User: The target is the KEOPS complex Pcc1-like subunit from Halobacteria.

Target sequence: MKRARVETTHDHAATIAAALRPDNTPSMSTDVSDDVVRTTIERETAGGLQSTVDDYVVNLTVAETVARTAREHDNHE

Starting minibinder: EDLWIEFRFANDGDIPILYVVLRDSEGNEKKLYYSKDGIVIYNDELDEDDEELVISLVDMFFSRGIFDMVSFEDLN

A model of the two together, with the target as the first chain:
């Protein structure tokens, strides 16, 4: 069993976690505490771990971009 | 073979790093630090298969630009 935990800190961690959870697979578990998003990923193989971590990171960057855009509109509009 | 890899984005003093901790099935703990630019600052010796996996994952973090998306907290 290969396991990775990715901890990232965000100004809007709760928003990020909420955006990630609908896309999480059974091999992923995401928690949030204060400003920290923690995702644990478990796969049977190194290749599977690499693929799932890559998908998670892509989803994380999308969620962060969307959250920043929404905050900009709220502050200016 | 059981393996645990933890990734944190943190400040080591004033320097933002990707902090990697690897724990193998025997309970050995190994540490690697990467700079914002993907340069190795510190690394414990890993076996070949573990090193290949860590390098692949770290390369992916940098290629996806995650350093620009996160805040950095002090290491505990």
């Amino acid at each position: 069993m290969k396991r990775a935990r990715v901890e990232t800190t965000h100004d809007h961690a709760a928003t990020i976690a909420a955006a990630l959870r609908p896309d999480n697979t059974p091999s992923m578990s995401t928690d949030v505490s204060d400003d920290v998003v923690r995702t644990t990923i478990e796969r049977e193989t190194a290749g599977g771990l690499q693929s799932t971590v890559d998908d998670y990171v892509v989803n994380l960057t999308v969620a962060e971009t969307v959250a920043r855009t929404a905050r900009e509109h709220d502050n200016h509009e | 073979e059981d393996l645990w890899i933890e990734f944190r984005f943190a400040n080591d003093g004033d320097i933002p790093i990707l902090y990697v901790v690897l724990r193998d099935s025997e309970g050995n703990e190994k540490k690697l630090y990467y700079s914002k630019d993907g340069i190795v600052i510190y690394n414990d010796e890993l076996d070949e298969d573990d090193e290949e996996l860590v390098i692949s994952l770290v390369d992916m973090f940098f290629s996806r630009g995650i350093f620009d998306m996160v805040s950095f907290e002090d290491l505990n």

Advisor: All structures and binding changes here are computed predictions, not measurements.

User: Binder F7 pairs its backbone with target R5 and E7 and packs against V6, while binder F9 touches target T8. Would ordering F7N/F9P give me a better binder?

Advisor: No, a far worse one is predicted, with no reliable pose. Losing both aromatic rings probably strips away packing, and proline suits strands poorly.

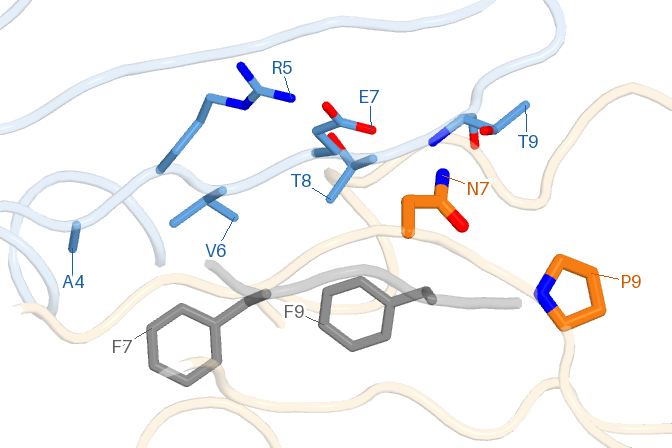
F7N/F9P overlaid on the earlier pose near target V6 and T8, with old side chains gray, new ones orange and target residues blue. Each close-up shows one of several predicted models, with close polar atoms joined by dashes; the text follows the consensus of the predictions, so the two can differ.

User: Binder I5 pairs with the target backbone at R3 and R5, and binder E6 lies against target R5, near E7. What happens with I5Q/E6K?

Advisor: Predicted binding drops sharply, and the placement becomes uncertain. Glutamine may support the strand less well than isoleucine, though lysine beside target R5 could also hurt.

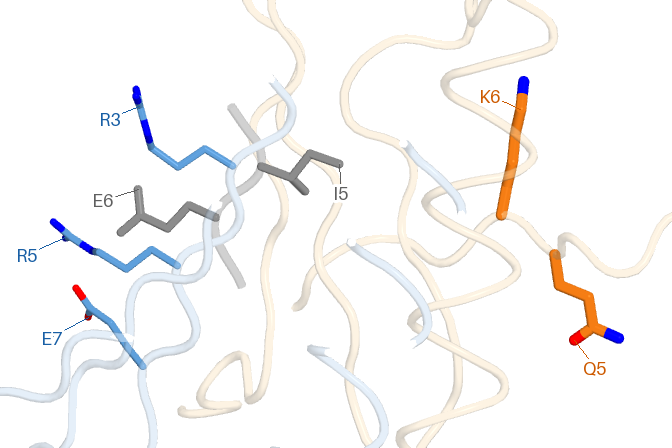
I5Q/E6K overlaid on the earlier pose by target R3, R5 and E7.

User: Binder S56 touches target Q50, and binder R64 forms a salt bridge with target D54. Is I5V/E6P/S56E/R64Q predicted to strengthen or weaken binding?

Advisor: To weaken it greatly, leaving no dependable pose. Proline probably distorts the pairing strand, and glutamine cannot form the salt bridge.

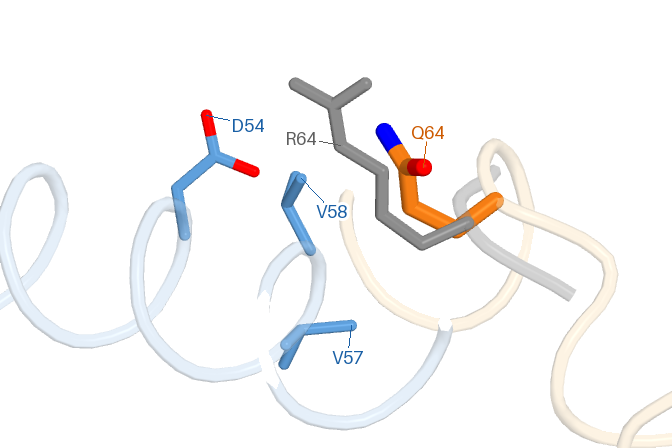
R64Q beside target D54, V57 and V58.

User: Binder E1 hydrogen-bonds to target K2 through backbone, and binder S71 pairs with target T9. Would E1S/S71L be an improvement?

Advisor: Yes, a better binder is predicted, and it becomes the running best. Both backbone links survive, and L71 also reaches target H10 and D11. That extra packing may help, though E1S could contribute.

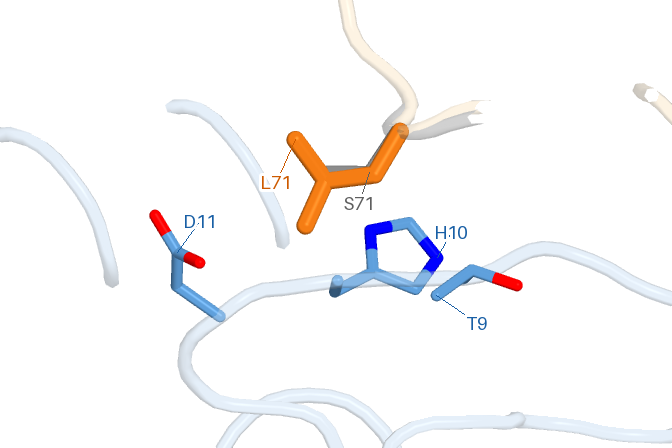
S71L beside target T9, H10 and D11.

User: Binder D2 hydrogen-bonds to target M1, and binder E73 to target T9. What if I introduce D2N/E6S/F9K/E73I?

Advisor: Computed binding falls steeply, without a trustworthy pose. Losing the binder's F9 ring or the salt bridge from its E6 to target R5 might be responsible.

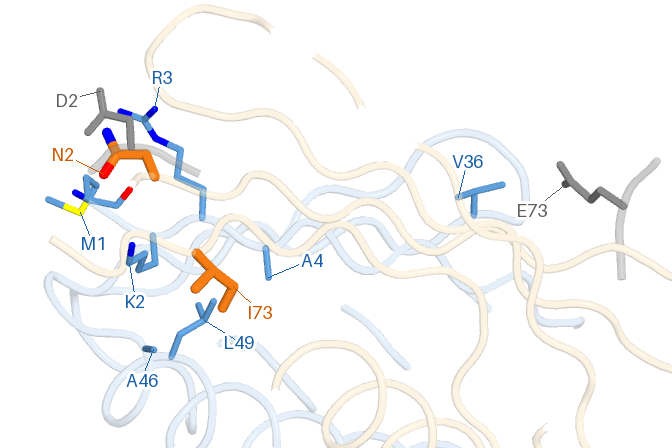
E73I and D2N overlaid on the earlier pose, with target residues including M1, K2 and R3.

User: Binder W4 rests on target R3 and R5, and binder L71 on target T9, H10 and D11. Does W4D/L71N strengthen or weaken binding?

Advisor: Neither; predicted binding stays about the same, so it is not kept. D4 forms salt bridges with both arginines, and N71 hydrogen-bonds to target D11. These polar contacts may simply offset the lost packing.

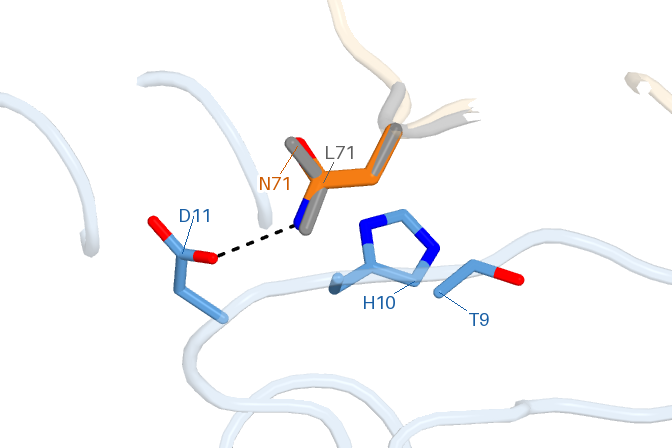
L71N beside target T9, H10 and D11.

User: Binder F7, S56, I66 and V70 touch target V6, Q50, L60 and T8, respectively. Is F7E/S56I/I66T/V70L worth ordering?

Advisor: No, it is predicted to be far worse, with no settled pose. Making positions 7 and 66 polar plausibly spoils their hydrophobic packing.

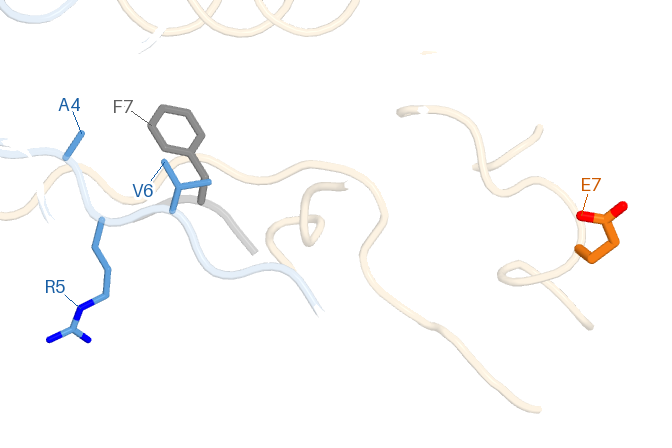
F7E overlaid on the earlier pose by target A4, R5 and V6.

User: What does D2N/S56E do, given that binder D2 bonds to target M1's backbone and binder S56 meets target Q50?

Advisor: Predicted binding stays put, and the running best stands. N2 only grazes target M1, but binder S1 now pairs with it, perhaps compensating. E56 still touches target Q50.

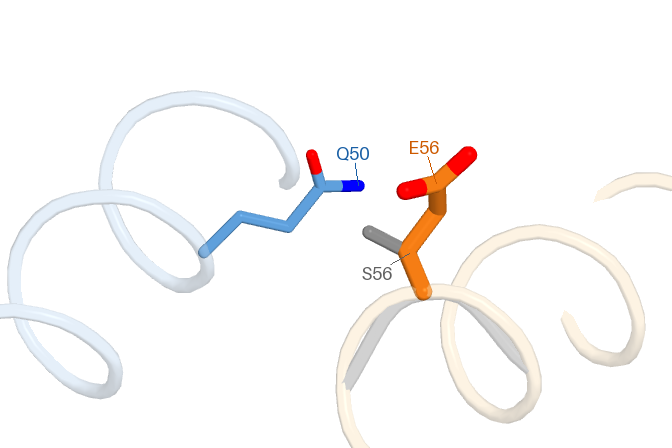
S56E beside target Q50.

User: Binder E6 forms a salt bridge with target R5, and binder R64 with target D54. Which way does E6Q/R64K move binding?

Advisor: Neither way in the prediction, so it is not adopted. Q6 hydrogen-bonds to target E7, which loses its salt bridge with binder R8. K64 preserves the bridge to target D54 and the packing on V57 and V58, suggesting either long cation serves.

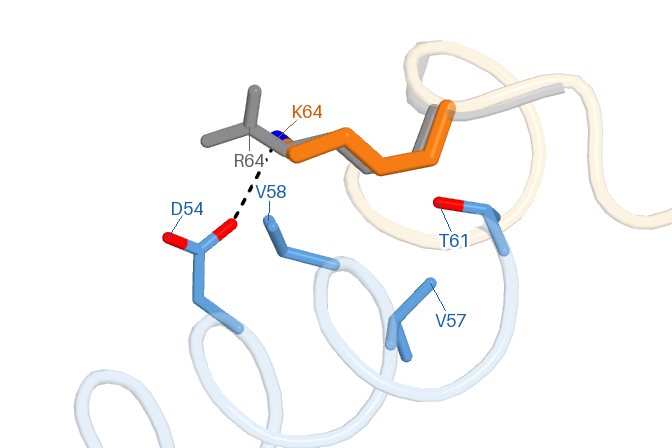
R64K beside target D54, V57, V58 and T61.

User: Binder M69 packs against target T61 and E64, and binder E6 sits near the like-charged target E7. Would W4D/E6L/M69K/L71N give me a better binder?

Advisor: Yes, the prediction improves, making this the running best. L6 packs on target R5 and E7 without charge repulsion. K69 keeps the packing and adds hydrogen bonds to target T65 and, through backbone, H10. Since W4D/L71N alone was neutral, the gain probably involves E6L, M69K or both.

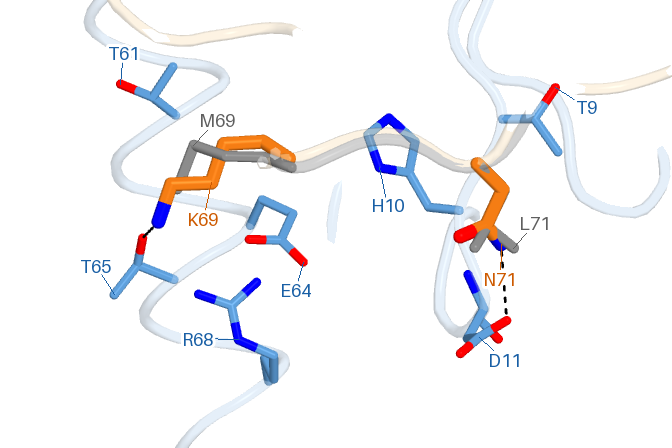
M69K and L71N among target T9, H10, D11, T61, E64, T65 and R68.

User: Binder L6 covers target R5 and E7, I66 target V57 and L60, V70 target T8, and N71 target T9 and D11. What follows from L6Y/I66D/V70T/N71I?

Advisor: Predicted binding decreases, so it is set aside. Y6 gains a hydrogen bond to target E7, but D66 loses steady contact, T70 leaves target T8, and I71 no longer pairs with target T9. The binder's loop seems to lose its grip.

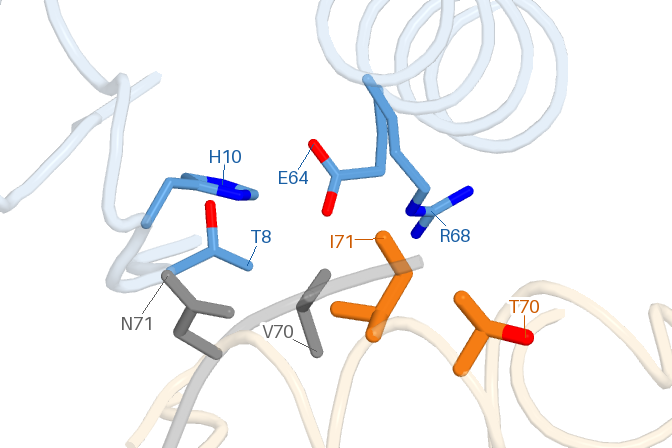
N71I and V70T near target T8, H10, E64 and R68, with the old binder overlaid on the new pose.

User: Binder K69 hydrogen-bonds to target H10 and T65, and binder N71 to target D11. Does K69M/N71D strengthen or weaken binding?

Advisor: It is predicted to weaken it. M69 retains packing but loses both hydrogen bonds, while D71 puts a negative charge beside target D11. Either could explain the decline.

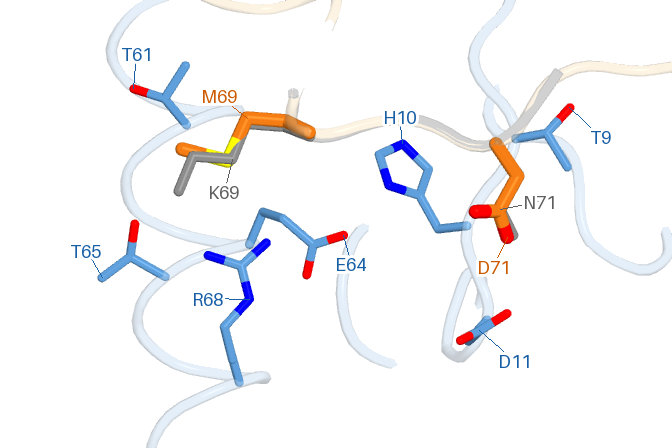
K69M/N71D near target H10, D11 and T65.

User: Binder D2 bonds to target M1, M60 touches target V53 and D54, F61 target V6, V53 and V57, and E73 target T9. Would D2I/M60I/F61M/E73P do better?

Advisor: Yes, it is predicted to, and it becomes the running best. I2 packs along target M1, K2 and R3. I60 meets target Q50 and D54, M61 keeps target V6 and V57, and P73 keeps target T9. The new packing at position 2 may outweigh some lost hydrogen bonds, but no substitution is isolated.

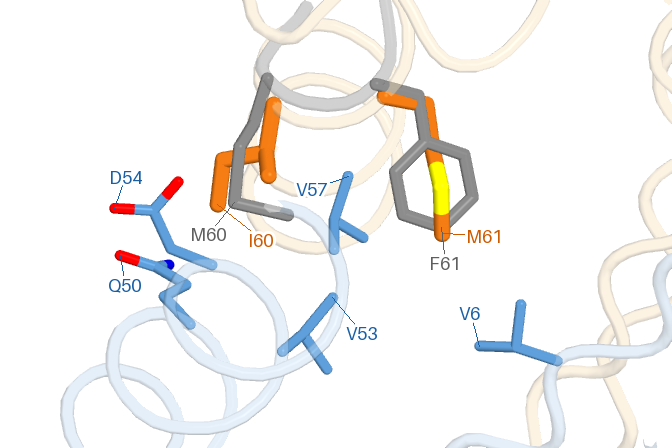
M60I/F61M beside target V6, Q50, V53, D54 and V57.

User: Binder L6 and F7 line the target's strand, while binder I66 and K69 touch its helix. What happens with L6M/F7Y/I66N/K69I?

Advisor: Modelled binding plummets, and no convincing pose emerges. N66 probably suits target V57 and L60 poorly, and I69 cannot hydrogen-bond through its side chain.

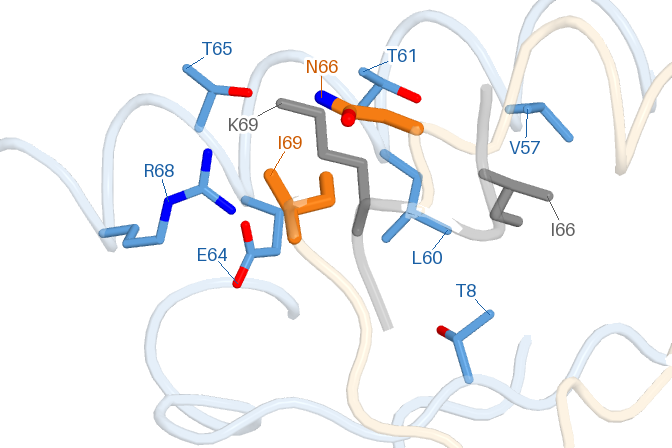
K69I and I66N near target V57, L60, T61, E64 and T65.

User: Binder D4 forms salt bridges with target R3 and R5, and binder L53 packs on target A46, L49 and Q50. Is D4E/I5E/L53E/S56K stronger or weaker?

Advisor: Much weaker in the prediction, with the placement unresolved. Charges replacing the hydrophobic I5 and L53 may disrupt the binder's fold or its interface.

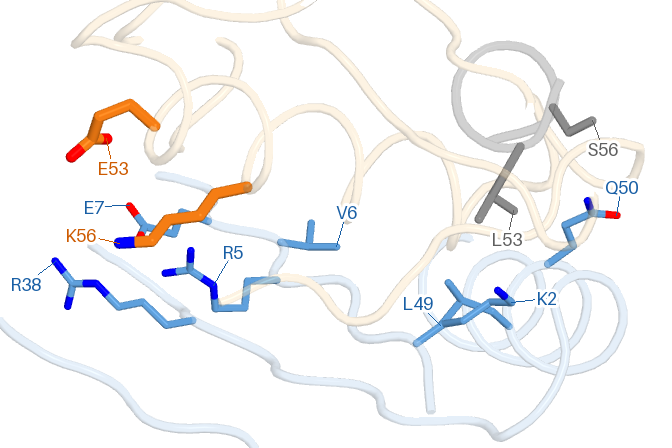
L53E and S56K overlaid on the earlier pose, with target residues including L49 and Q50.

User: Binder I2 and L3 pack on target K2, while binder R8 and R64 form salt bridges with target E7 and D54. Should I order I2V/L3I/R8H/R64Y?

Advisor: No, a worse binder is predicted. V2 and I3 keep only backbone bonds, H8 hardly reaches target E7, and Y64 offers target D54 an uncharged hydrogen bond. Reduced packing and the lost salt bridges probably add up.

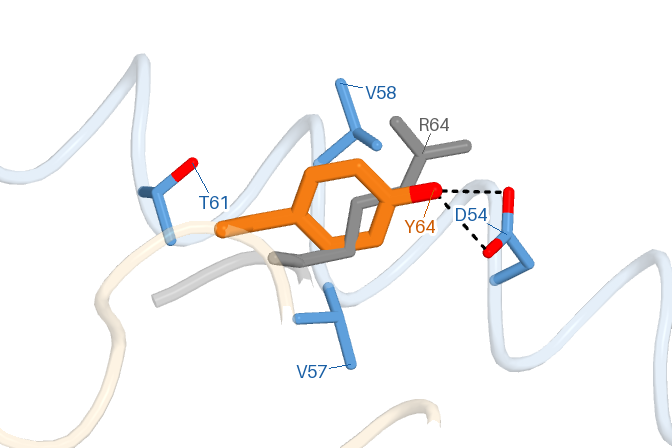
R64Y beside target D54, V57, V58 and T61.

User: Binder I60 lies against target Q50 and D54. What happens if I change it along with the strand and loop, in I5K/I60Y/K69R/N71Q?

Advisor: Predicted binding decreases drastically, with no credible pose. Position 5 again loses its isoleucine, and tyrosine may crowd the target's helix.

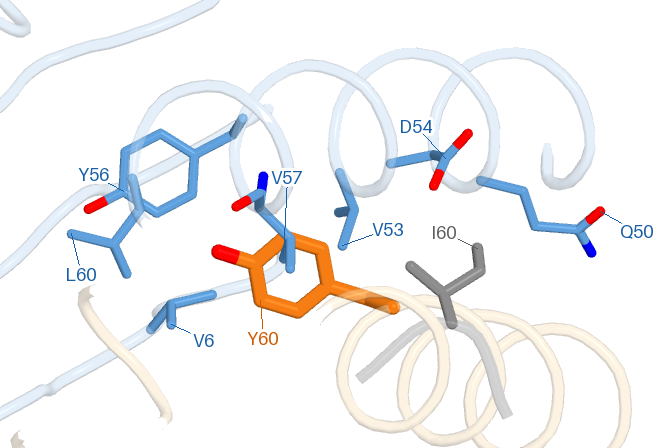
I60Y overlaid on the earlier pose near target Q50, V53, D54 and V57.

User: Binder D4 and I5 engage target R3 and R5, K69 bonds to target T65, and V70 touches target T8. Does D4Q/I5Y/K69N/V70M strengthen or weaken binding?

Advisor: It is predicted to weaken it greatly. Y5 adds packing on target A4 and L49, and M70 reaches target L60, T61 and E64. However, the D4 salt bridges, K69's contacts and the binder's I2 packing disappear, which probably costs more.

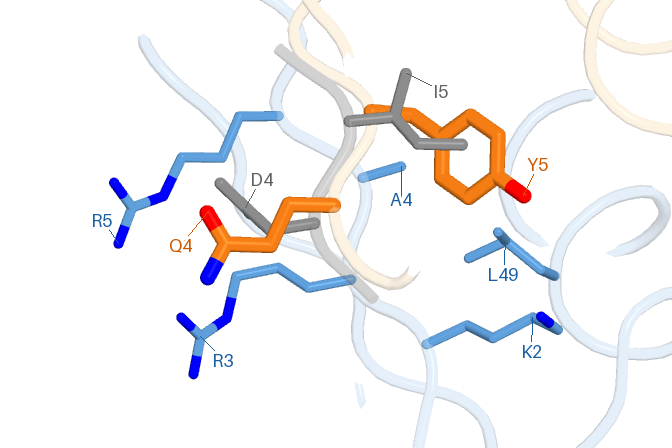
I5Y and D4Q beside target K2, R3, A4, R5 and L49.

User: Binder D4 holds target R3 and R5, and binder K69 target H10 and T65. Would D4W/K69M give me a better binder?

Advisor: No, a far worse one is predicted, although both restore starting residues. The salt bridges and hydrogen bonds go, as does binder I2's packing. The contacts don't fully explain so large a drop, but a residue's value may depend on its neighbors.

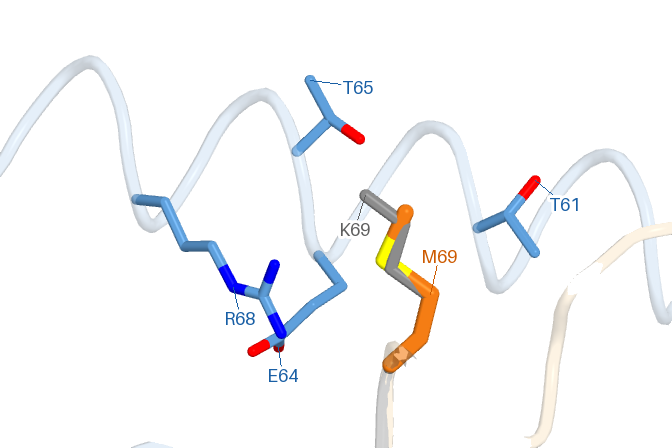
K69M beside target T61, E64, T65 and R68.

User: Which design is best overall, and what does this target want?

Advisor: The best is the mutant that added D2I/M60I/F61M/E73P, predicted to bind far better than the start. It also carries E1S/W4D/E6L/M69K/L71N.

Final sequence: SILDILFRFANDGDIPILYVVLRDSEGNEKKLYYSKDGIVIYNDELDEDDEELVISLVDIMFSRGIFDKVNFPDLN

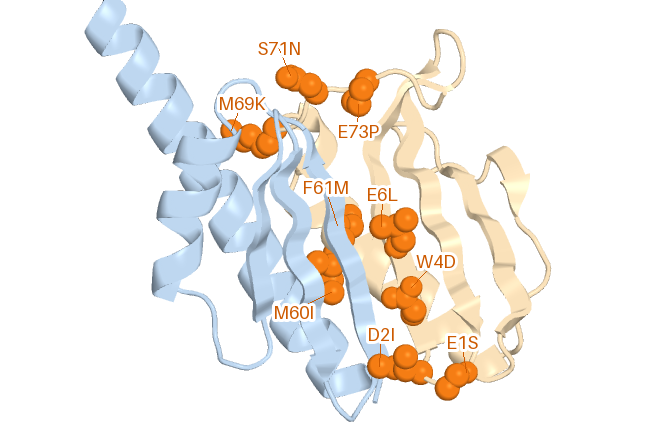
The final complex, with the target pale blue, the binder pale orange and side chains changed from the start as orange spheres.

The predictions favor a binder strand whose positions 3, 5 and 7 pair with target R3, R5 and E7. Keep I5 and F7, since every mutant changing either fared far worse, though always alongside other substitutions. Around them, the favored binder residues are hydrophobic at 2 and 6, aspartate at 4 for the target's arginines, and arginine at 8 for target E7.

Against the target's helix, they favor hydrophobic binder residues at 53, 57, 60, 61 and 66, and a long cation at 64 for target D54. In the binder's loop, they favor K69 reaching target T65, and asparagine or leucine at 71, pairing with target T9. Avoid proline in the pairing strand, polar replacements for the hydrophobic anchors, and negative charge beside target D11.